# Replacements in an antibody Fv modelled against an Hcp1-family protein

## The starting design and its target

The starting design is an antibody Fv whose heavy and light variable domains (VH and VL) both rest on the target, an Hcp1-family type VI secretion system effector from Enterobacterales. All structures and binding changes described here are computed, not measured.

Target sequence: MATESLFMQIDGIKGTVSNKGYEGWIAVENMNFGVYCSAKIDNASGQVNSDGVNFDAISFSKVMDTTSTQLSNMVAQGSNVKQIVIVKALFQGEKLVEALKLTYKNCVLNSYNFNAYSEGDVPSENLSFVFGQMTFETNMVEPDGKTSKQGPVGWNLVENTKL

Starting design: VH: EVQLVESGGGLVQPGGSLRLSCATSGFTFSDYDMSWVRQPPGKALEWLGFIRGEFDGYTTEYSASVKGRFSISRDNSQSILYLQMNTLRAEDSATYYCARLQDTPTEGEYWGQGTSVTVSS VL: DIVMTQSPSSLAVSAGEKVTMSCKSSQSLFKELGNIIRLAWYQQKPGQSPKLLIYWADLHYSGVPDRFTGSGSGTDFTLTINGVQAEDLAVYYCKQEYKLHTFGGGTKLELK

Predicted structure:
């Protein structure tokens, strides 16, 4: 039976995931990733110009767990984090395919929030981080059961260079 | 694939000096802390010190046993780690390993095969 | 400095048996920030470089068989091999990573 999971490893933080291969990772409900290139029209010339590539801060959500107080403190202190890795894992019996792997380096967690209610389970919490560089990699299962890897490709946002 | 290869070991007289090298490949060397570890023949492993990666400003720390006599440096452009050993003593005789020790679950841990240093009177 | 003490210094067991070995630290290895215990276990076979088995007291390094189990907290730690195999002949070291690094003296595992 195939299952799908989104896991995150934040440097120095032990989460509660028990899945083989991801023990101690953090279970994530969702995340976003975005990149765009701004284009402007020069009013004097009428030409369309690019202002370069922009990467959104990474937003993610998770259920409140043993990491929550530590993560909130890291946001409050503006703590630097060497690395954050996010994986979309596909489990097919004992086989593992990492369909998506994102690696972020030189990160800062920059927001933490949740809403709590008098009824229901523990809250979902929302976090975000910014990063200095990243790599992006996919591994897809094709119809014949073989996998195909794409990437890794990467960027250094401080230098605005391809890695 | 990550590779670590030590060189520069050999025979040296007490009071002498020796510089070991660790050539690295297969990873972005400047990102990682790098360690030296030794093992005298038939004895336990002893961590000697490390030099931190770029995130932590390439600072160094040493065990008490070698502080003041040994220094660790790195050439990030050539991806080479160094151990300068001064004022060598008989008890410094050992196999010397370079290592990229794991800090987080997503990092691999890698050790070289070691280079032998013999300090004889 | 943190002192790491391993016991026993050597063990001899038959294949298939359960083995436990102990590691004690002179102070707690628990880092409250991150909720982690900075203790690792290593295997070193004759003529080879050390290999990481267990980190953060109880997590497996990549490729480590399930028969290896790390446990413990505070200052007292145990490595367990459930069903020793011939290939497990080695010296086992614990290492603290709480403040720099310090190895224990090792436990030599021999098969009868």
């Amino acid at each position: 039976m195939a299952t799908e999971s989104l896991f995150m490893q934040i440097d120095g933080i032990k989460g509660t995931v028990s899945n083989k291969g991801y023990e101690g990772w953090i279970a994530v409900e969702n995340m976003n990733f975005g990149v765009y290139c701004s284009a402007k029209i020069d009013n004097a010339s009428g030409q369309v110009n690019s202002d370069g590539v922009n990467f959104d801060a990474i937003s993610f959500s998770k259920v409140m767990d043993t990491t929550s107080t530590q993560l909130s403190n890291m946001v409050a202190q503006g703590s630097n984090v060497k690395q954050i890795v996010i994986v979309k894992a596909l489990f097919q019996g004992e086989k593992l395919v990492e369909a998506l792997k994102l690696t972020y380096k030189n990160c800062v967690l920059n927001s933490y929030n949740f809403n709590a209610y008098s009824e229901g389970d523990v809250p979902s919490e929302n976090l975000s981080f910014v990063f200095g560089q990243m790599t992006f990699e996919t591994n897809m299962v094709e119809p014949d059961g073989k996998t195909s890897k794409q990437g890794p490709v990467g960027w250094n946002l401080v230098e605005n260079t391809k890695l | 694939e990550v590779q670590l290869v030590e060189s520069g070991g050999g025979l040296v007289q007490p009071g002498g000096s020796l510089r070991l090298s660790c050539a690295t490949s297969g990873f972005t060397f400047s990102d990682y802390d790098m360690s030296w570890v030794r093992q005298p023949p038939g004895k336990a492993l002893e961590w000697l010190g490390f030099i931190r990666g770029e995130f932590d400003g390439y600072t160094t720390e040493y065990s008490a046993s070698v502080k003041g006599r040994f220094s660790i440096s790195r050439d990030n452009s050539q991806s080479i780690l160094y151990l300068q050993m001064n004022t060598l003593r008989a008890e410094d005789s050992a196999t010397y390993y370079c290592a990229r020790l794991q800090d987080t679950p997503t990092e691999g841990e890698y050790w070289g095969q070691g280079t032998s240093v013999t300090v004889s009177s | 400095d943190i002192v790491m003490t391993q016991s026993p210094s050597s063990l001899a067991v038959s294949a298939g048996e359960k083995v436990t070995m102990s590691c004690k630290s002179s102070q707690s290895l628990f880092k409250e920030l991150g909720n982690i215990i900075r203790l690792a276990w290593y295997q070193q076979k004759p003529g080879q470089s050390p290999k990481l088995l267990i980190y953060w007291a109880d997590l497996h390094y990549s490729g480590v068989p399930d028969r290896f189990t790390g446990s413990g907290s505070g200052t007292d730690f145990t490595l367990t091999i459930n069903g020793v195999q011939a290939e497990d002949l080695a010296v086992y070291y614990c290492k603290q990573e709480y403040k720099l690094h310090t190895f224990g003296g090792g436990t030599k595992l021999e098969l009868k």

Numbering is sequential along each chain. Binder residues carry a VH or VL label, and unlabelled residues belong to the target.

CDR-H3 lies against target Q9 and D11, while VH D33 and VH D56 form salt bridges with K82. CDR-L2 covers I13, K14 and E23, and CDR-L1 reaches from K14 to Q70 in a target helix. Each mutant is built on and compared with the reference, the best design up to that point.

## CDR-H3 and its light-chain neighbours

Checked in silico, VH P105N in CDR-H3 together with VL H60R in CDR-L2 looks like a binding upgrade. The proline packs on target Q9, whereas the asparagine hydrogen-bonds to Q9 through its own backbone and also bonds to the backbone of I10, G12 and I13. VL R60 forms a salt bridge with E23, where histidine has no steady contact. Nearby, VH T104 and VH T106 gain hydrogen bonds to D11, while the bridge from VH D31 to target K105 disappears. Either replacement could account for the gain, and both enter the reference.

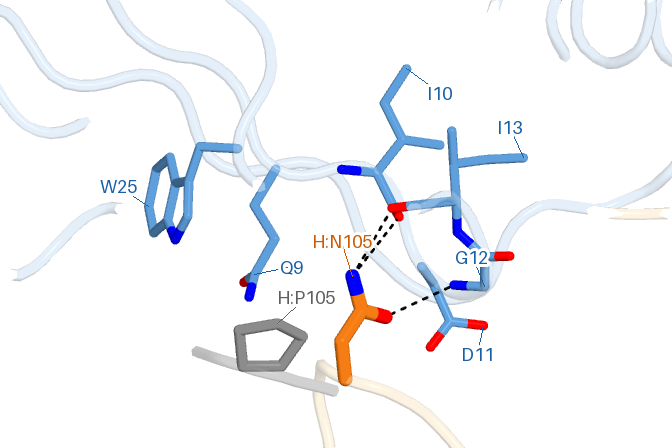
VH P105N beside target Q9 to I13 and W25, with the old side chain gray, the new one orange and target residues blue. Dashes in these pictures mark polar contacts in a single prediction; the description keeps to bonds found in a majority of the models.

For VL L33Y in CDR-L1, the computed verdict is stabilizing for binding. Leucine packs on target Q70, while tyrosine only grazes it, so the contacts do not explain the improvement. The tyrosine is carried forward.

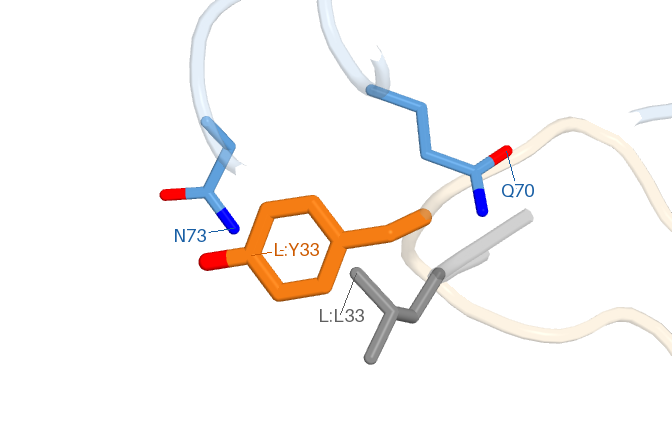
VL L33Y with target Q70 and N73.

With VH T106D in CDR-H3, predicted binding moves sharply downward. Threonine packs on target Q9 and D11 and hydrogen-bonds to D11; aspartate instead bonds to Q83 in a shifted pose. The VH N105 bond to I10 and the VL R60 bridge to E23 are also lost. A carboxylate is probably a poor substitute for a hydroxyl beside the acidic D11.

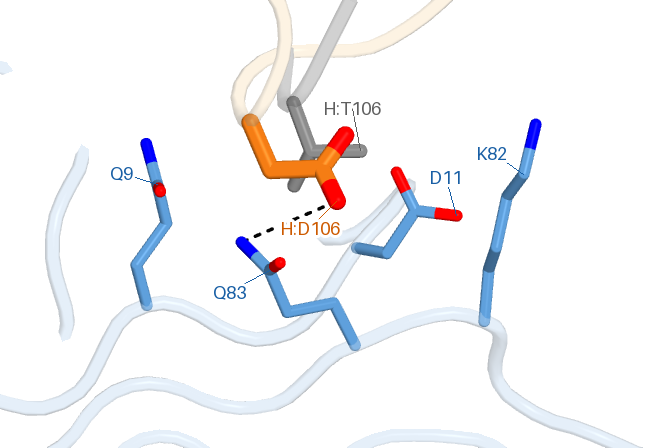
VH T106D with target Q9, D11, K82 and Q83.

## CDR-L1 and the D11 contact

The predicted outcome of VL N35W in CDR-L1 is a loss of affinity. Asparagine lightly touches target K14 and T66, and tryptophan packs on T66, but VH E107 stops packing on K82. The larger side chain may disturb how the Fv sits more than its added surface helps.

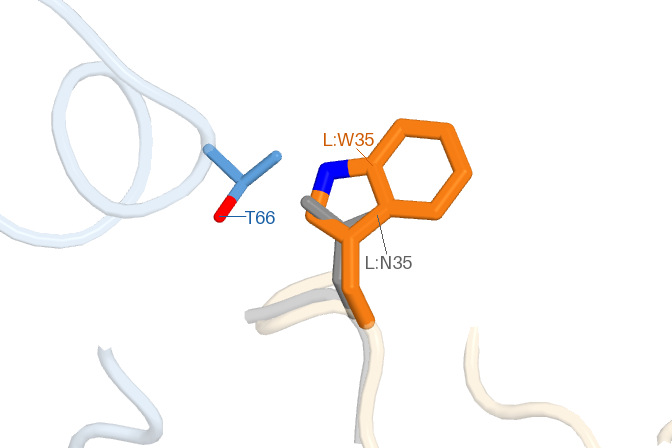
VL N35W with target T66.

In silico, VH T104I combined with VL Y33N looks like a major downgrade. In the reference, VH T104 hydrogen-bonds to target D11 and packs on D11 and G12, while VL Y33 brushes Q70. The mutant cannot be placed reliably on the target. Isoleucine lacks a hydroxyl to offer D11, a plausible cost, but the two effects cannot be separated.

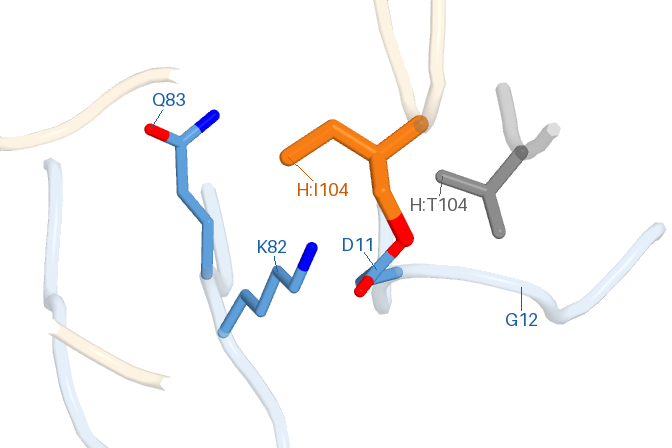
VH T104I with target D11, G12, K82 and Q83.

VL G34L in CDR-L1 is computed to be destabilizing for binding. Both residues make only marginal contact with target Q70, and VH T106 gains packing on Q83, so the contacts leave the decline unexplained. Glycine may permit a loop shape that leucine disfavors.

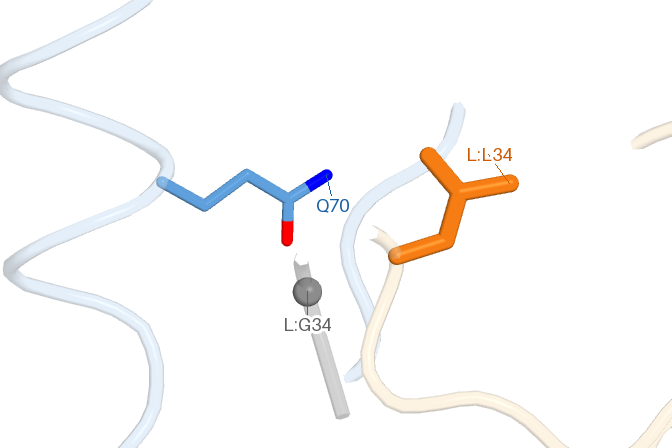
VL G34L with target Q70.

## The CDR-H3 tip and the target helix

For VH N105R paired with VL W56F in CDR-L2, modelled binding heads steeply downward. The pair replaces the asparagine that bonds along target Q9 to I13 and the tryptophan that packs on G12, I13 and K14. No trustworthy binding arrangement emerges. Arginine may be too long for the first site, or phenylalanine too small for the second; this mutant does not say which.

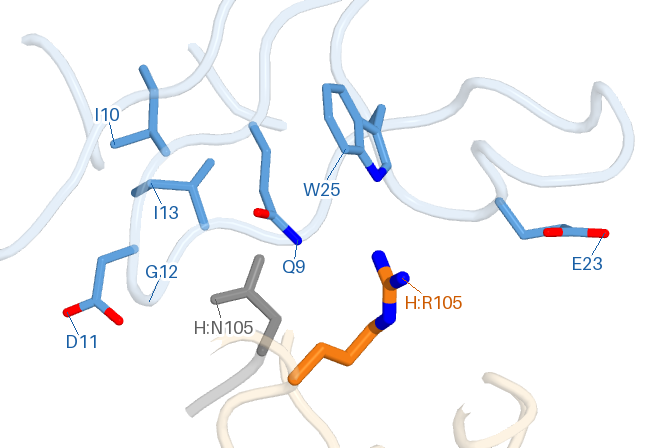
VH N105R laid onto the reference pose, with target Q9 to I13, E23 and W25.

VH T106Q gives a predicted loss of affinity. Glutamine keeps the packing on target Q9 but gives up threonine's contacts with D11 and bonds to the E23 backbone instead. The pose shifts, restoring salt bridges from VH D31 and VH D56 while breaking the VH N105 bonds to I10 and G12. Since a neutral residue also loses D11, the short reach and hydroxyl of threonine seem to matter as well as charge.

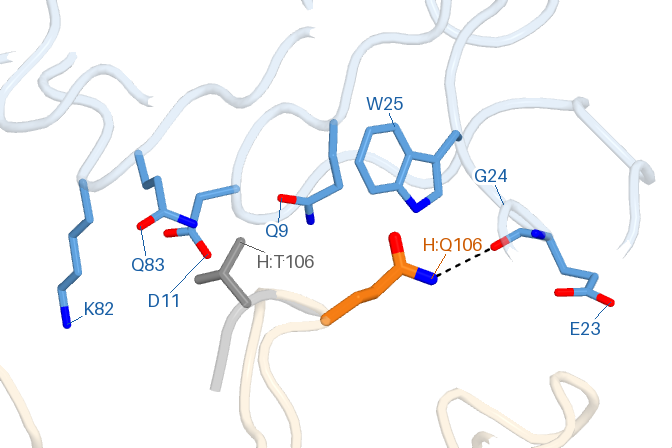
VH T106Q with target Q9, D11, E23 to W25, K82 and Q83.

When modelled, VL N35R looks like a severe downgrade. Arginine retains only a faint contact with target T66, the pose moves, and VH E107 again loses its packing on K82. Together with the tryptophan mutant, this suggests that the position suits a compact side chain.

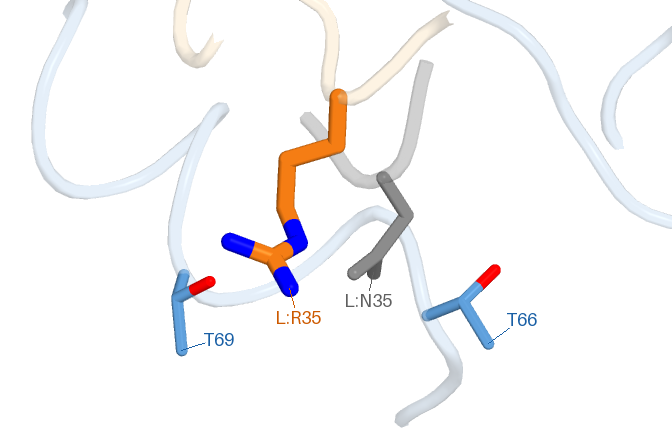
VL N35R with target T66 and T69.

The computed verdict on VL K31N in CDR-L1 is stabilizing. Lysine has no persistent target contact and asparagine only skims Q70, but nearby VL N35 gains a hydrogen bond to Q70. The benefit may therefore be indirect, with the shorter, neutral residue helping the loop settle against the helix. This mutant becomes the reference.

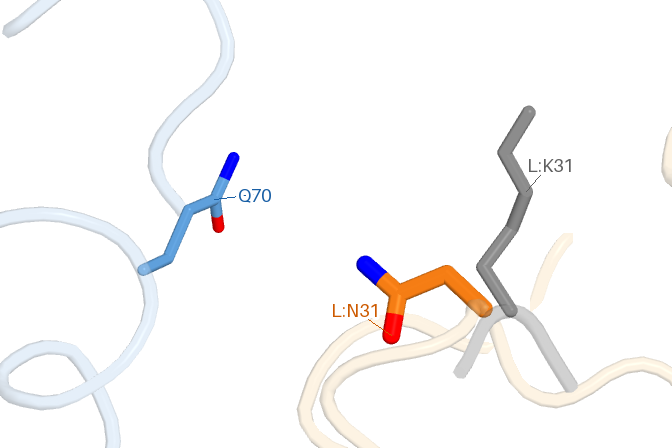
VL K31N with target Q70.

## Around the target loop from D11 to K14

With VL D58L in CDR-L2, the predicted direction of binding is strongly downward. Aspartate forms a salt bridge with target K14, which leucine cannot do, and the mutant's placement becomes uncertain. As the only replacement here, it points to that charge pair as an anchor.

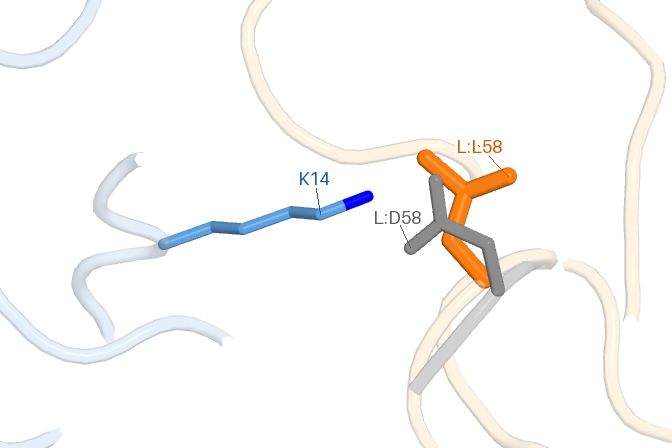
VL D58L laid onto the reference pose, with target K14.

For VH T104H, the prediction is a loss of affinity. Histidine preserves threonine's hydrogen bond to target D11 and its packing on D11 and G12, but neighbouring VH N105 loses its backbone bond to Q9. The ring may nudge the loop, so keeping a residue's own contacts need not preserve those next door.

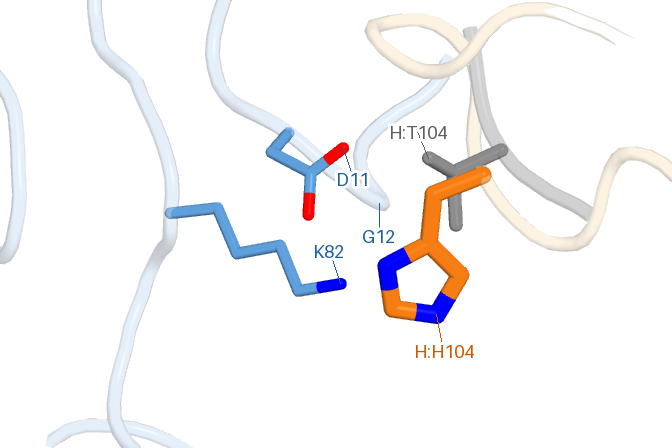
VH T104H with target D11, G12 and K82.

Checked in silico, VH N105W appears to be a large downgrade. Tryptophan packs on target W25 in place of all the asparagine's hydrogen bonds from Q9 to I13. In the shifted pose, VH T106 leaves D11 and VH E107 loses its salt bridge with K82, although VH D56 gains one. Aromatic packing apparently cannot replace a small amide fitted to the target backbone.

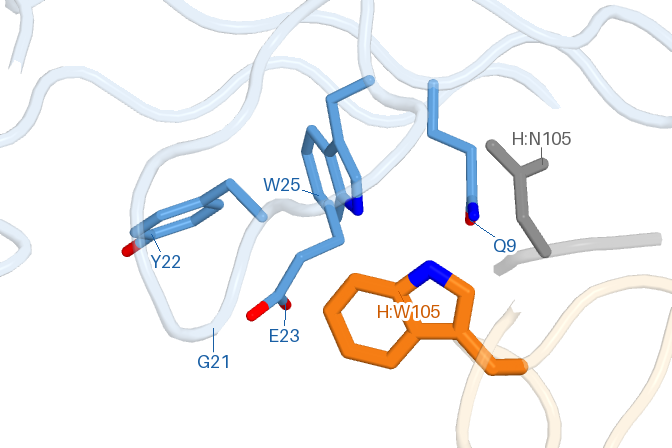
VH N105W, with the old binder laid onto the new pose, near target Q9, G21 to E23 and W25.

## The flanks of the interface

VL Y33L, a return to the starting residue, is computed to destabilize binding. In the current reference, tyrosine packs on target T69, Q70 and N73 and hydrogen-bonds to N73, whereas leucine scarcely reaches Q70. VL N35 also loses its bonds to T66 and Q70, and VL I36 its packing on K14. The ring and hydroxyl appear to hold CDR-L1 against the helix, in line with the earlier preference for tyrosine.

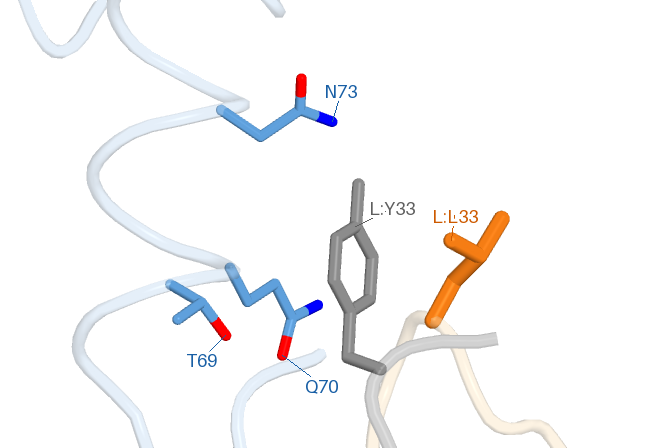
VL Y33L with target T69, Q70 and N73.

For VL L59K in CDR-L2, predicted binding turns sharply downward. Leucine packs on target K14, E23 and G24, while the lysine mutant yields no dependable pose. Although E23 offers an opposite charge, lysine probably sacrifices nonpolar packing and brings a positive charge close to K14.

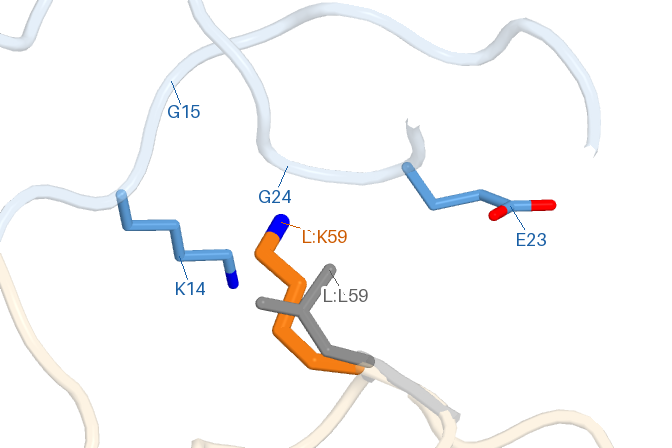
VL L59K laid onto the reference pose, with target K14, G15, E23 and G24.

The predicted outcome of VH T104Y with VH T106E is a large loss of affinity. The tyrosine still packs on target D11 and G12, and the glutamate on Q9, but both threonine hydrogen bonds to D11 are gone. The Fv shifts and regains salt bridges through VH D31 and VH D33, while VH N105 loses its bonds to Q9, I10 and G12. Neither replacement can be singled out, though the result fits a preference for small hydroxyl side chains at both positions.

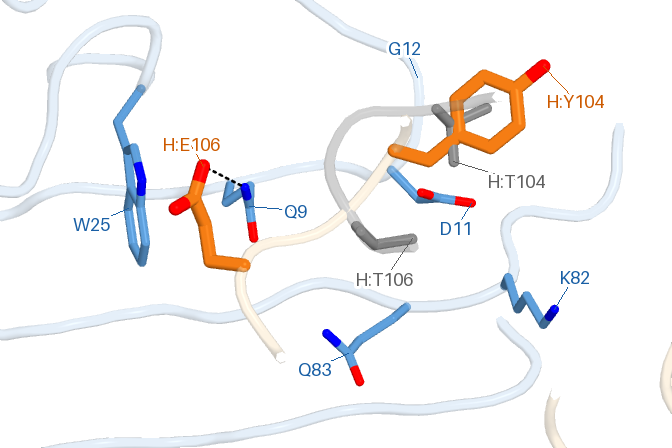
VH T104Y and VH T106E with target Q9, D11, G12, W25, K82 and Q83.

In silico, VH E107Y in CDR-H3 combined with VL R60N looks like a major downgrade. The salt bridges from glutamate to target K82 and from arginine to E23 both vanish. Tyrosine finds no stable partner, asparagine just grazes E23, and the pose changes. The lost charge pairs are the likely cause, but their individual shares are unknown.

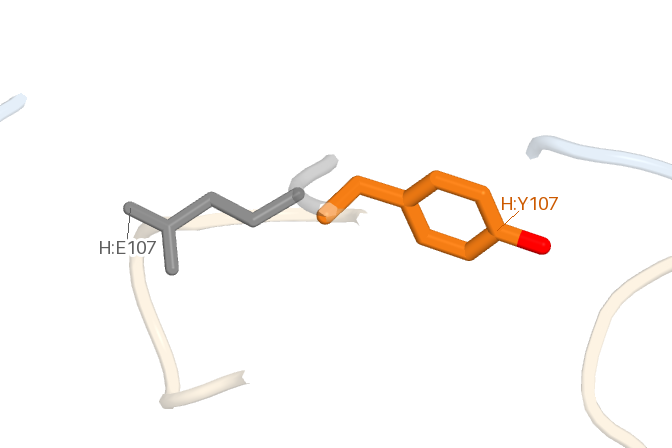
VH E107Y, with the old binder laid onto the new pose and no target residue close enough to be drawn.

## The assembled interface

The best design carries VH P105N with VL K31N, VL L33Y and VL H60R. Its predicted binding is far better than that of the starting design, and its interface is modelled with confidence.

Final design: VH: EVQLVESGGGLVQPGGSLRLSCATSGFTFSDYDMSWVRQPPGKALEWLGFIRGEFDGYTTEYSASVKGRFSISRDNSQSILYLQMNTLRAEDSATYYCARLQDTNTEGEYWGQGTSVTVSS VL: DIVMTQSPSSLAVSAGEKVTMSCKSSQSLFNEYGNIIRLAWYQQKPGQSPKLLIYWADLRYSGVPDRFTGSGSGTDFTLTINGVQAEDLAVYYCKQEYKLHTFGGGTKLELK

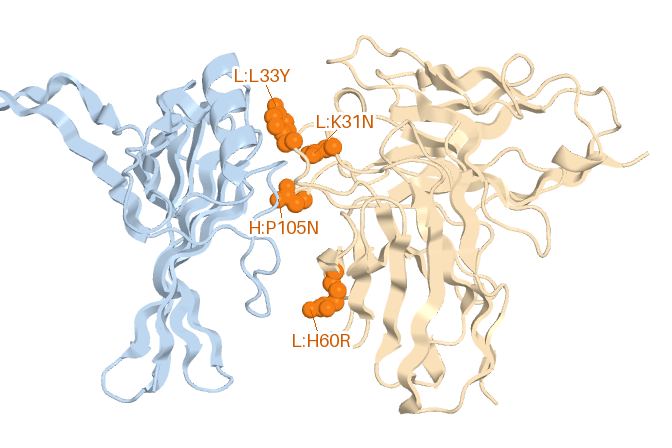
The whole final complex, with the target pale blue, the binder pale orange and side chains that differ from the start as orange spheres.

The predictions favor a compact, polar CDR-H3 along target Q9 to I13. VH N105 supplies an amide for the target backbone, flanked by VH T104 and VH T106, whose hydroxyls suit D11. Around target K14, they favor an acid at VL D58 and nonpolar packing from VL L59. VL W56 and VL I36 also pack there, though neither is tested alone. On the helix, the preferred residues are an aromatic hydrogen-bonder at VL Y33 and a small amide at VL N35, with VL N31 and VL G34 apparently supporting the loop.

Complementary charges complete the modelled interface, pairing VH E107 with K82, VL R60 with E23 and framework VL D66 with K20, although their separate contributions are untested. The predictions argue against bulky residues at VH positions 104 to 106 or VL positions 34 and 35, an acid beside D11, and removing the acid or adding a lysine beside K14. They also disfavor trading the hydrogen bonds along Q9 to I13 for salt bridges elsewhere.